# Side-chain swaps in a nanobody against RsfS

Target, ribosomal silencing factor RsfS: MESLEIAKIAAQTAHEVKADDVLILDVRDMTTVCDYFVIASAPTRIQTKDIARKMEQALEIEGVAKSRIQGRDEASWILLDYGMVVLHVFLTQEREFYDLEGRWSDAEIIFDSNTLSV

Starting nanobody, numbered sequentially along the chain: QVQLVESGGGLVQAGGSLRLSCAASGRTISTDIVAWFRQAPGKEREFVAAVSDNGNTLYADSVKGRFTISRDNAKNTVFLQMNSLKPEDTAVYYCAAMSGVVGAETPSNYDYWGQGTQVTVSS

This is the structural model for those sequences.
Amino acid sequence: MESLEIAKIAAQTAHEVKADDVLILDVRDMTTVCDYFVIASAPTRIQTKDIARKMEQALEIEGVAKSRIQGRDEASWILLDYGMVVLHVFLTQEREFYDLEGRWSDAEIIFDSNTLSV
Amino acid sequence: QVQLVESGGGLVQAGGSLRLSCAASGRTISTDIVAWFRQAPGKEREFVAAVSDNGNTLYADSVKGRFTISRDNAKNTVFLQMNSLKPEDTAVYYCAAMSGVVGAETPSNYDYWGQGTQVTVSS
């Protein structure tokens, strides 16, 4: 499965489970480490855990290999490393503090849940 | 030789205000995450507030809306404005700095620590 398809499935899943401010950033022109970041947030640690679990389940159904996971127990910043796609699920204030999308502001936005039509 | 020196602590009535300063020497902290932690007698050191190298801020729930962290890079100094103080805010307040990019709430990630300043809030 292509890396963009992995990113789109993860982002759509996050949006469907009511994650806040879901983005896909195209970082291919800025780094060789990966192709895409998927960024989402939620106001509670229970919600961040649930979003991360739902993303994992959706990708597993599609036959995508398991990720490497960091930060699951604290659930303030959960990182799911699928190699060429990295998923970031933040507690809202942590997202604002670390400002990952601001630090990668030159990246093209492929998906933005706030600009989806009704 | 890196030093962080806290000042501005003292005794204050509940509802009052204090402004803490953390002056750094031997290192430019403008690219660091700088944080305040506090420790009350018999308790573990707890996170209070952090400011990132870009000026973004993070607060513990117990101090949100009452405390404001800020930095003045020209003075190599970080401040903590503490308003609406409560007796439960009584603690030794520590300034800390790290060059890392994550883990701002975790004391073990911080490379440099001040000696602390006492804040006492009487009822």

Every structure and every gain, loss or tie described here was estimated by computation, not measured.

## I33R/Y59W

The binder's Ile33, in CDR1, packed against target Phe97, while Tyr59, in CDR2, grazed target Gln93. The candidate was expected to be a weaker binder than the starting design, which remained the incumbent. It could not be placed reliably on the target. A long, charged arginine may have been a poor partner for the nonpolar phenyl ring.

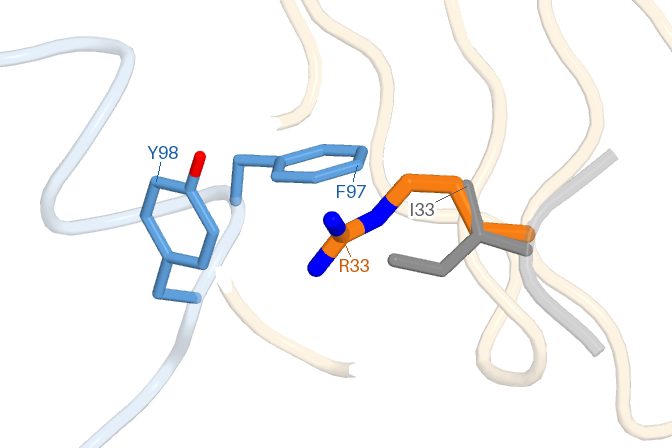
I33R near target Phe97 and Tyr98, with the old side chain gray, the new one orange and target residues blue. Here and below, any dashes link polar atoms that lie close in one sampled model; a bond that most other predictions lack is treated as absent in the text.

## D53N/N56G

In CDR2, Asp53 formed a salt bridge with target Arg103, and Asn56 hydrogen-bonded to the backbone of target Glu96 and Phe97 while resting on the latter. Replacing both was expected to give a weaker binder. No dependable pose emerged, plausibly because the swaps removed both a charge pair and a hydrogen-bonding side chain.

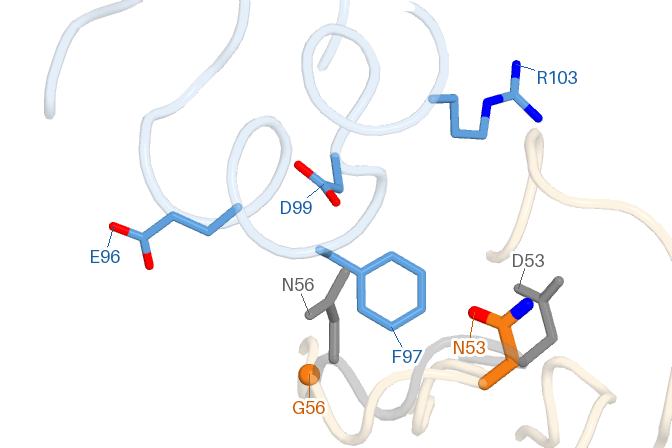
D53N and N56G with target Glu96, Phe97, Asp99 and Arg103.

## I33Y/S52K

Ile33 and the CDR2 residue Ser52 both lay against target Phe97. This candidate was expected to be a weaker binder than the incumbent. Its placement was uncertain, and the two larger side chains may have crowded the space around the ring.

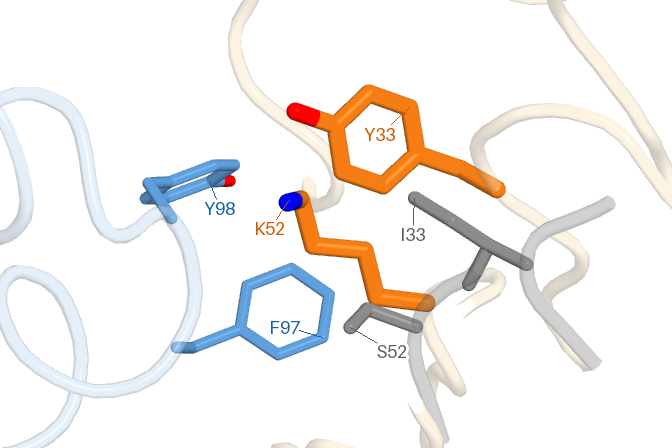
I33Y and S52K with target Phe97 and Tyr98.

## N54T/V102I

Asn54 in CDR2 only brushed target Arg103, whereas Val102 in CDR3 packed against target Trp77. The result was expected to be a comparable binder, so the incumbent stayed. Thr54 made no consistent contact and Ile102 still met Trp77, suggesting that an extra methylene added little.

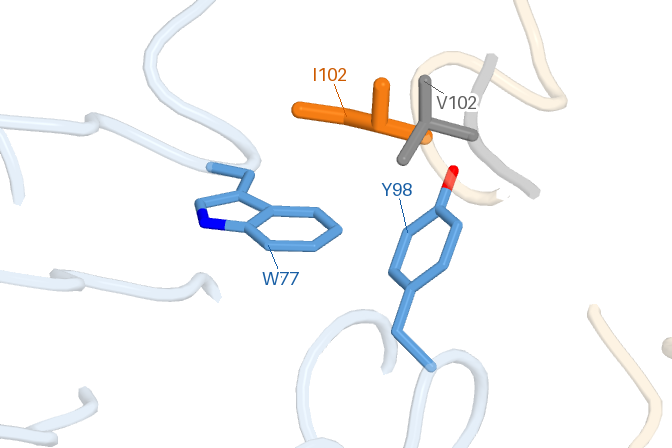
V102I beside target Trp77 and Tyr98.

## S52T/L58H

Ser52 touched target Phe97, and Leu58, also in CDR2, lay across target Gln93, Glu94 and Phe97. The prediction was for a much weaker binder. No trustworthy complex was obtained. Either branching at position 52 or a polar ring at 58 could have disturbed the fit around Phe97.

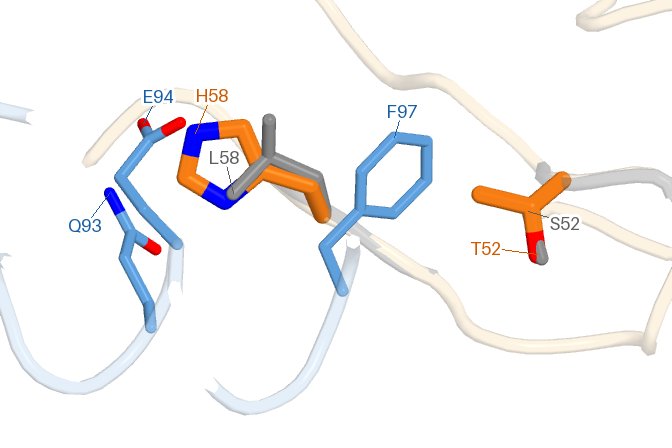
S52T and L58H, superimposed on the earlier design's pose, with target Gln93, Glu94 and Phe97.

## N56V/E105K

Asn56 bonded to the backbone of target Glu96 and Phe97, while Glu105 in CDR3 sat near the like-charged target Glu94. With both swaps, the nanobody was expected to be a far weaker binder. Its pose was unresolved. Valine lacks a hydrogen-bonding side chain, a loss that may have outweighed any benefit of reversing the charge.

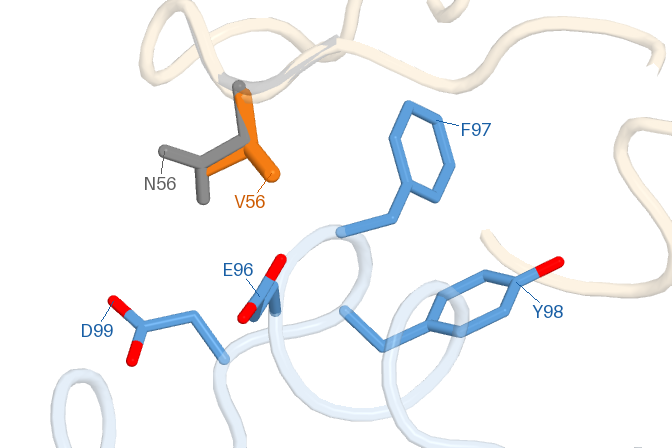
N56V, overlaid on the earlier design's pose, with target Glu96, Phe97, Tyr98 and Asp99.

## A50I/V102D

Ala50 in CDR2 contacted target Phe97, and Val102 contacted target Trp77. A weaker binder was expected from this pair. The model settled on no reliable arrangement. Isoleucine may have been too bulky beside Phe97, or aspartate too costly to strip of water beside Trp77.

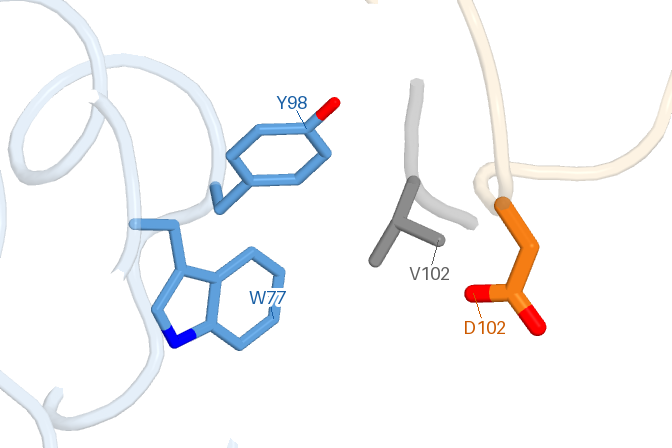
V102D beside target Trp77 and Tyr98.

## G103M/E105H

The binder's Gly103, in CDR3, made a backbone hydrogen bond to target Tyr98, and Glu105 still faced target Glu94. The candidate was expected to be a much stronger binder and became the incumbent.

Met103 packed against target Gln70, Gly71 and Trp77, and His105 hydrogen-bonded to Glu94. The binder's Val101 gained contacts with target Tyr98 and Arg103, while Val102 largely withdrew from Trp77. Trading repulsion for a hydrogen bond and covering more surface could both have contributed.

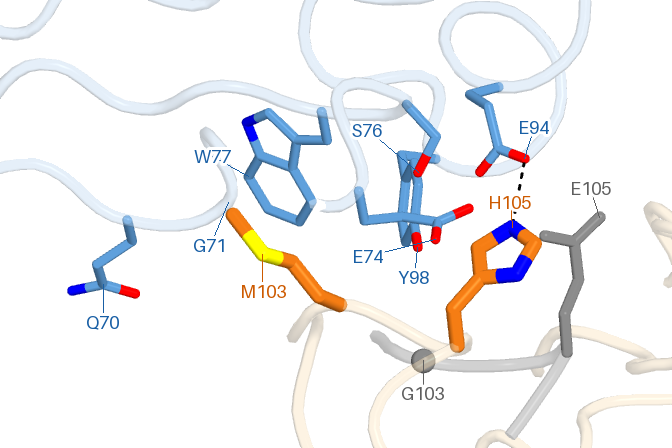
G103M and E105H with target Gln70, Gly71, Glu74, Trp77, Glu94 and Tyr98.

## M103Y/H105E

Met103 spanned target Gln70, Gly71 and Trp77, and His105 bonded to target Glu94. Relative to the new incumbent, this candidate was expected to be a much weaker binder. Tyr103 retained only the Trp77 contact, and Glu105 again brought a negative charge close to Glu94. The restored repulsion was a likely contributor, although it was not tested alone.

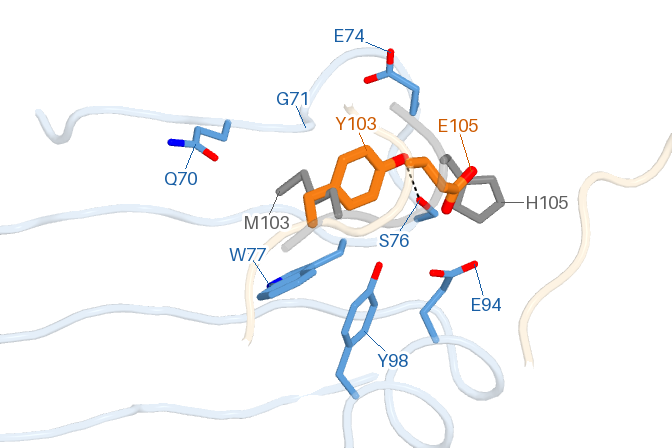
M103Y and H105E with target Gln70, Gly71, Glu74, Trp77, Glu94 and Tyr98.

## L58V/M103L

Leu58 now rested on target Glu94 and Phe97, and Met103 on target Gln70, Gly71 and Trp77. These swaps were expected to yield a far weaker binder. Val58 kept both partners, but Leu103 reached only Trp77, and the binder's Asn56 lost its hydrogen bond to the Phe97 backbone. The shorter, branched side chains may have unsettled the way both loops sat.

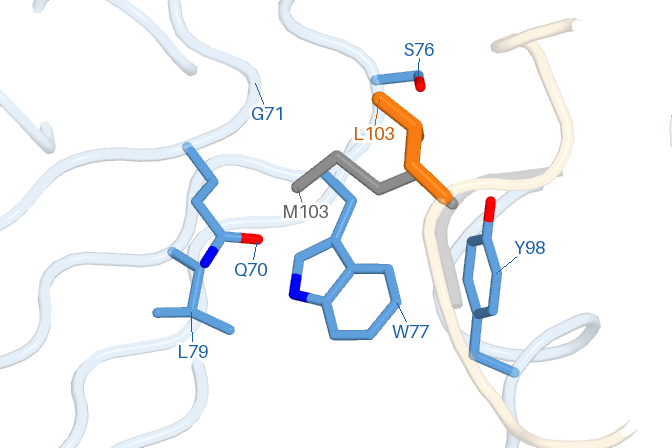
M103L with target Gln70, Gly71, Ser76, Trp77, Leu79 and Tyr98.

## N54E/A104W

Asn54 lightly touched target Asp99 and Arg103. Ala104 in CDR3 packed against target Phe97 and Tyr98 and hydrogen-bonded to Tyr98 through its backbone. A much weaker binder was predicted, and the candidate had no convincing pose. Tryptophan was probably too large for the alanine's place, though Glu54 might also have been repelled by Asp99.

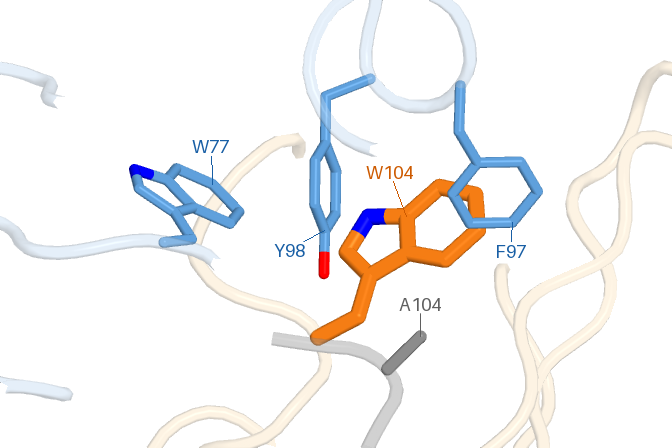
A104W with target Trp77, Phe97 and Tyr98.

## V101I/A104V

Val101 contacted target Trp77, Tyr98 and Arg103, while Ala104 sat against target Phe97 and Tyr98. Expected to be a stronger binder, this candidate took over as the incumbent. Ile101 packed against Tyr98 and Arg103, and Val104 preserved the alanine's contacts, including the backbone hydrogen bond. No new partners appeared, so modestly larger aliphatic groups may simply have filled the existing space better.

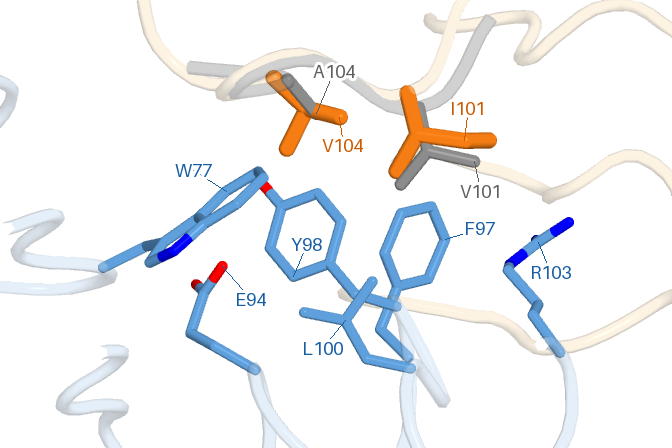
V101I and A104V with target Trp77, Glu94, Phe97, Tyr98, Leu100 and Arg103.

## I101Y/V102W

Ile101 lay against target Tyr98 and Arg103, and Val102 only skimmed target Trp77 and Tyr98. The doubly aromatic candidate was expected to be a weaker binder. Yet Tyr101 kept that packing and added hydrogen bonds to Arg103 and the Tyr98 backbone, while Trp102 met target Gln70, Trp77 and Leu79. These richer contacts did not explain the decline.

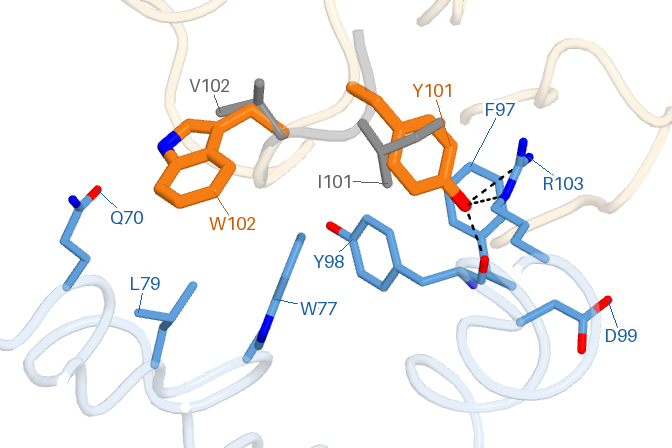
I101Y and V102W with target Gln70, Trp77, Leu79, Tyr98 and Arg103.

## M103N/T106F

Met103 packed against target Gln70, Gly71 and Trp77, whereas Thr106 in CDR3 had no lasting target contact. The pair was expected to make a stronger binder, and both swaps passed into the incumbent. Asn103 only grazed target Glu74, Ser76, Trp77 and Tyr98, while Phe106 packed against Glu74. The added aromatic contact may have compensated for the lost methionine packing, but the two effects were not separated.

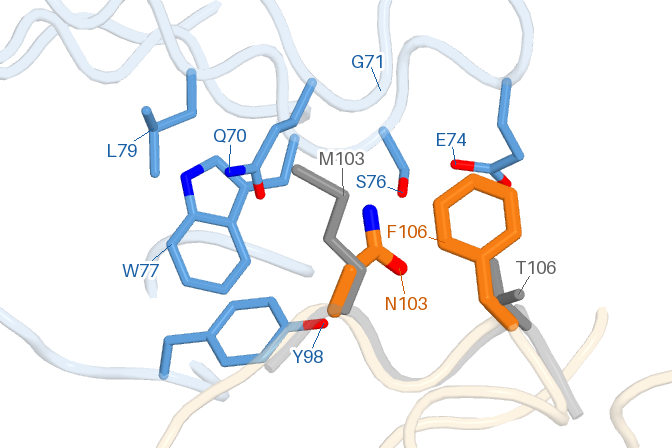
M103N and T106F with target Gln70, Gly71, Glu74, Ser76, Trp77 and Tyr98.

## S52H/V104P

Ser52 adjoined target Phe97, and Val104 packed against target Phe97 and Tyr98, with a backbone hydrogen bond to the latter. This candidate was expected to be a much weaker binder. It could not be positioned with confidence. Proline restricts the backbone and lacks an amide hydrogen, which may have broken the Tyr98 bond, and histidine may have crowded Phe97.

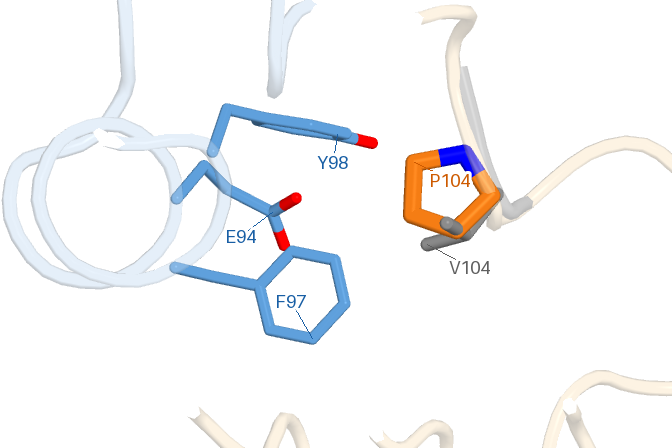
V104P, placed on the earlier design's pose, with target Glu94, Phe97 and Tyr98.

## I101E/N103L

Ile101 rested on target Tyr98 and Arg103, and Asn103 made glancing contact with target Glu74, Ser76, Trp77 and Tyr98. Here the expectation was a far weaker binder. The binding geometry was left undetermined. Glutamate may have suited the nonpolar contact with Tyr98 poorly despite the nearby arginine, and leucine at 103 had already appeared in another unfavorable pair.

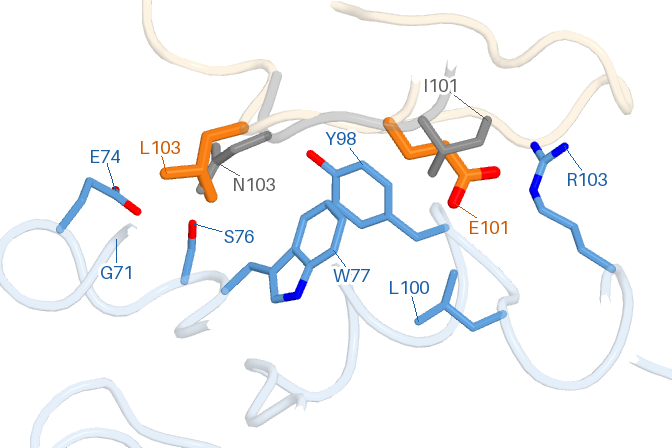
I101E and N103L with target Gly71, Glu74, Ser76, Trp77, Tyr98 and Arg103.

## Final design

The best design was the incumbent established by M103N/T106F: QVQLVESGGGLVQAGGSLRLSCAASGRTISTDIVAWFRQAPGKEREFVAAVSDNGNTLYADSVKGRFTISRDNAKNTVFLQMNSLKPEDTAVYYCAAMSGIVNVHFPSNYDYWGQGTQVTVSS

It differed from the start by V101I/G103N/A104V/E105H/T106F, all in CDR3. It was expected to be a much stronger binder than the starting nanobody, and its interface was modelled with confidence.

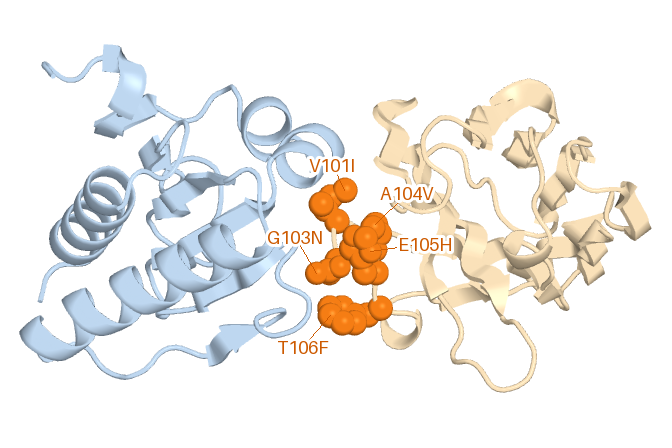
The whole final complex, with the target pale blue, the binder pale orange and side chains that differ from the start as orange spheres.

## What the predictions favor against RsfS

The predictions favored a close fit around the target's helical Phe97 and Tyr98. Phe97 was surrounded by the binder's small Ala50 and Ser52, aliphatic Ile33 and Leu58, and Asn56, whose amide could bond to the target backbone. Binder Asp53 supplied a negative charge for target Arg103, and framework Lys64 hydrogen-bonded to target Gln93. Every candidate that altered position 33, 50, 52, 53, 56 or 58 fared worse.

In CDR3, the preferred residues were moderately sized aliphatics at 101 and 104 against target Tyr98, with the backbone hydrogen bond from 104 intact. Histidine at 105 offered target Glu94 a hydrogen bond, and phenylalanine at 106 covered target Glu74. Methionine and asparagine at binder position 103 each appeared in an improved design, so extensive packing there did not seem essential.

The predictions argued against added bulk or charge around target Phe97, an acid facing target Glu94, tryptophan or proline at binder position 104, leucine or tyrosine at 103, and charged or large aromatic residues at 101 and 102. Because all swaps came in pairs, these preferences remained inferences about the individual positions.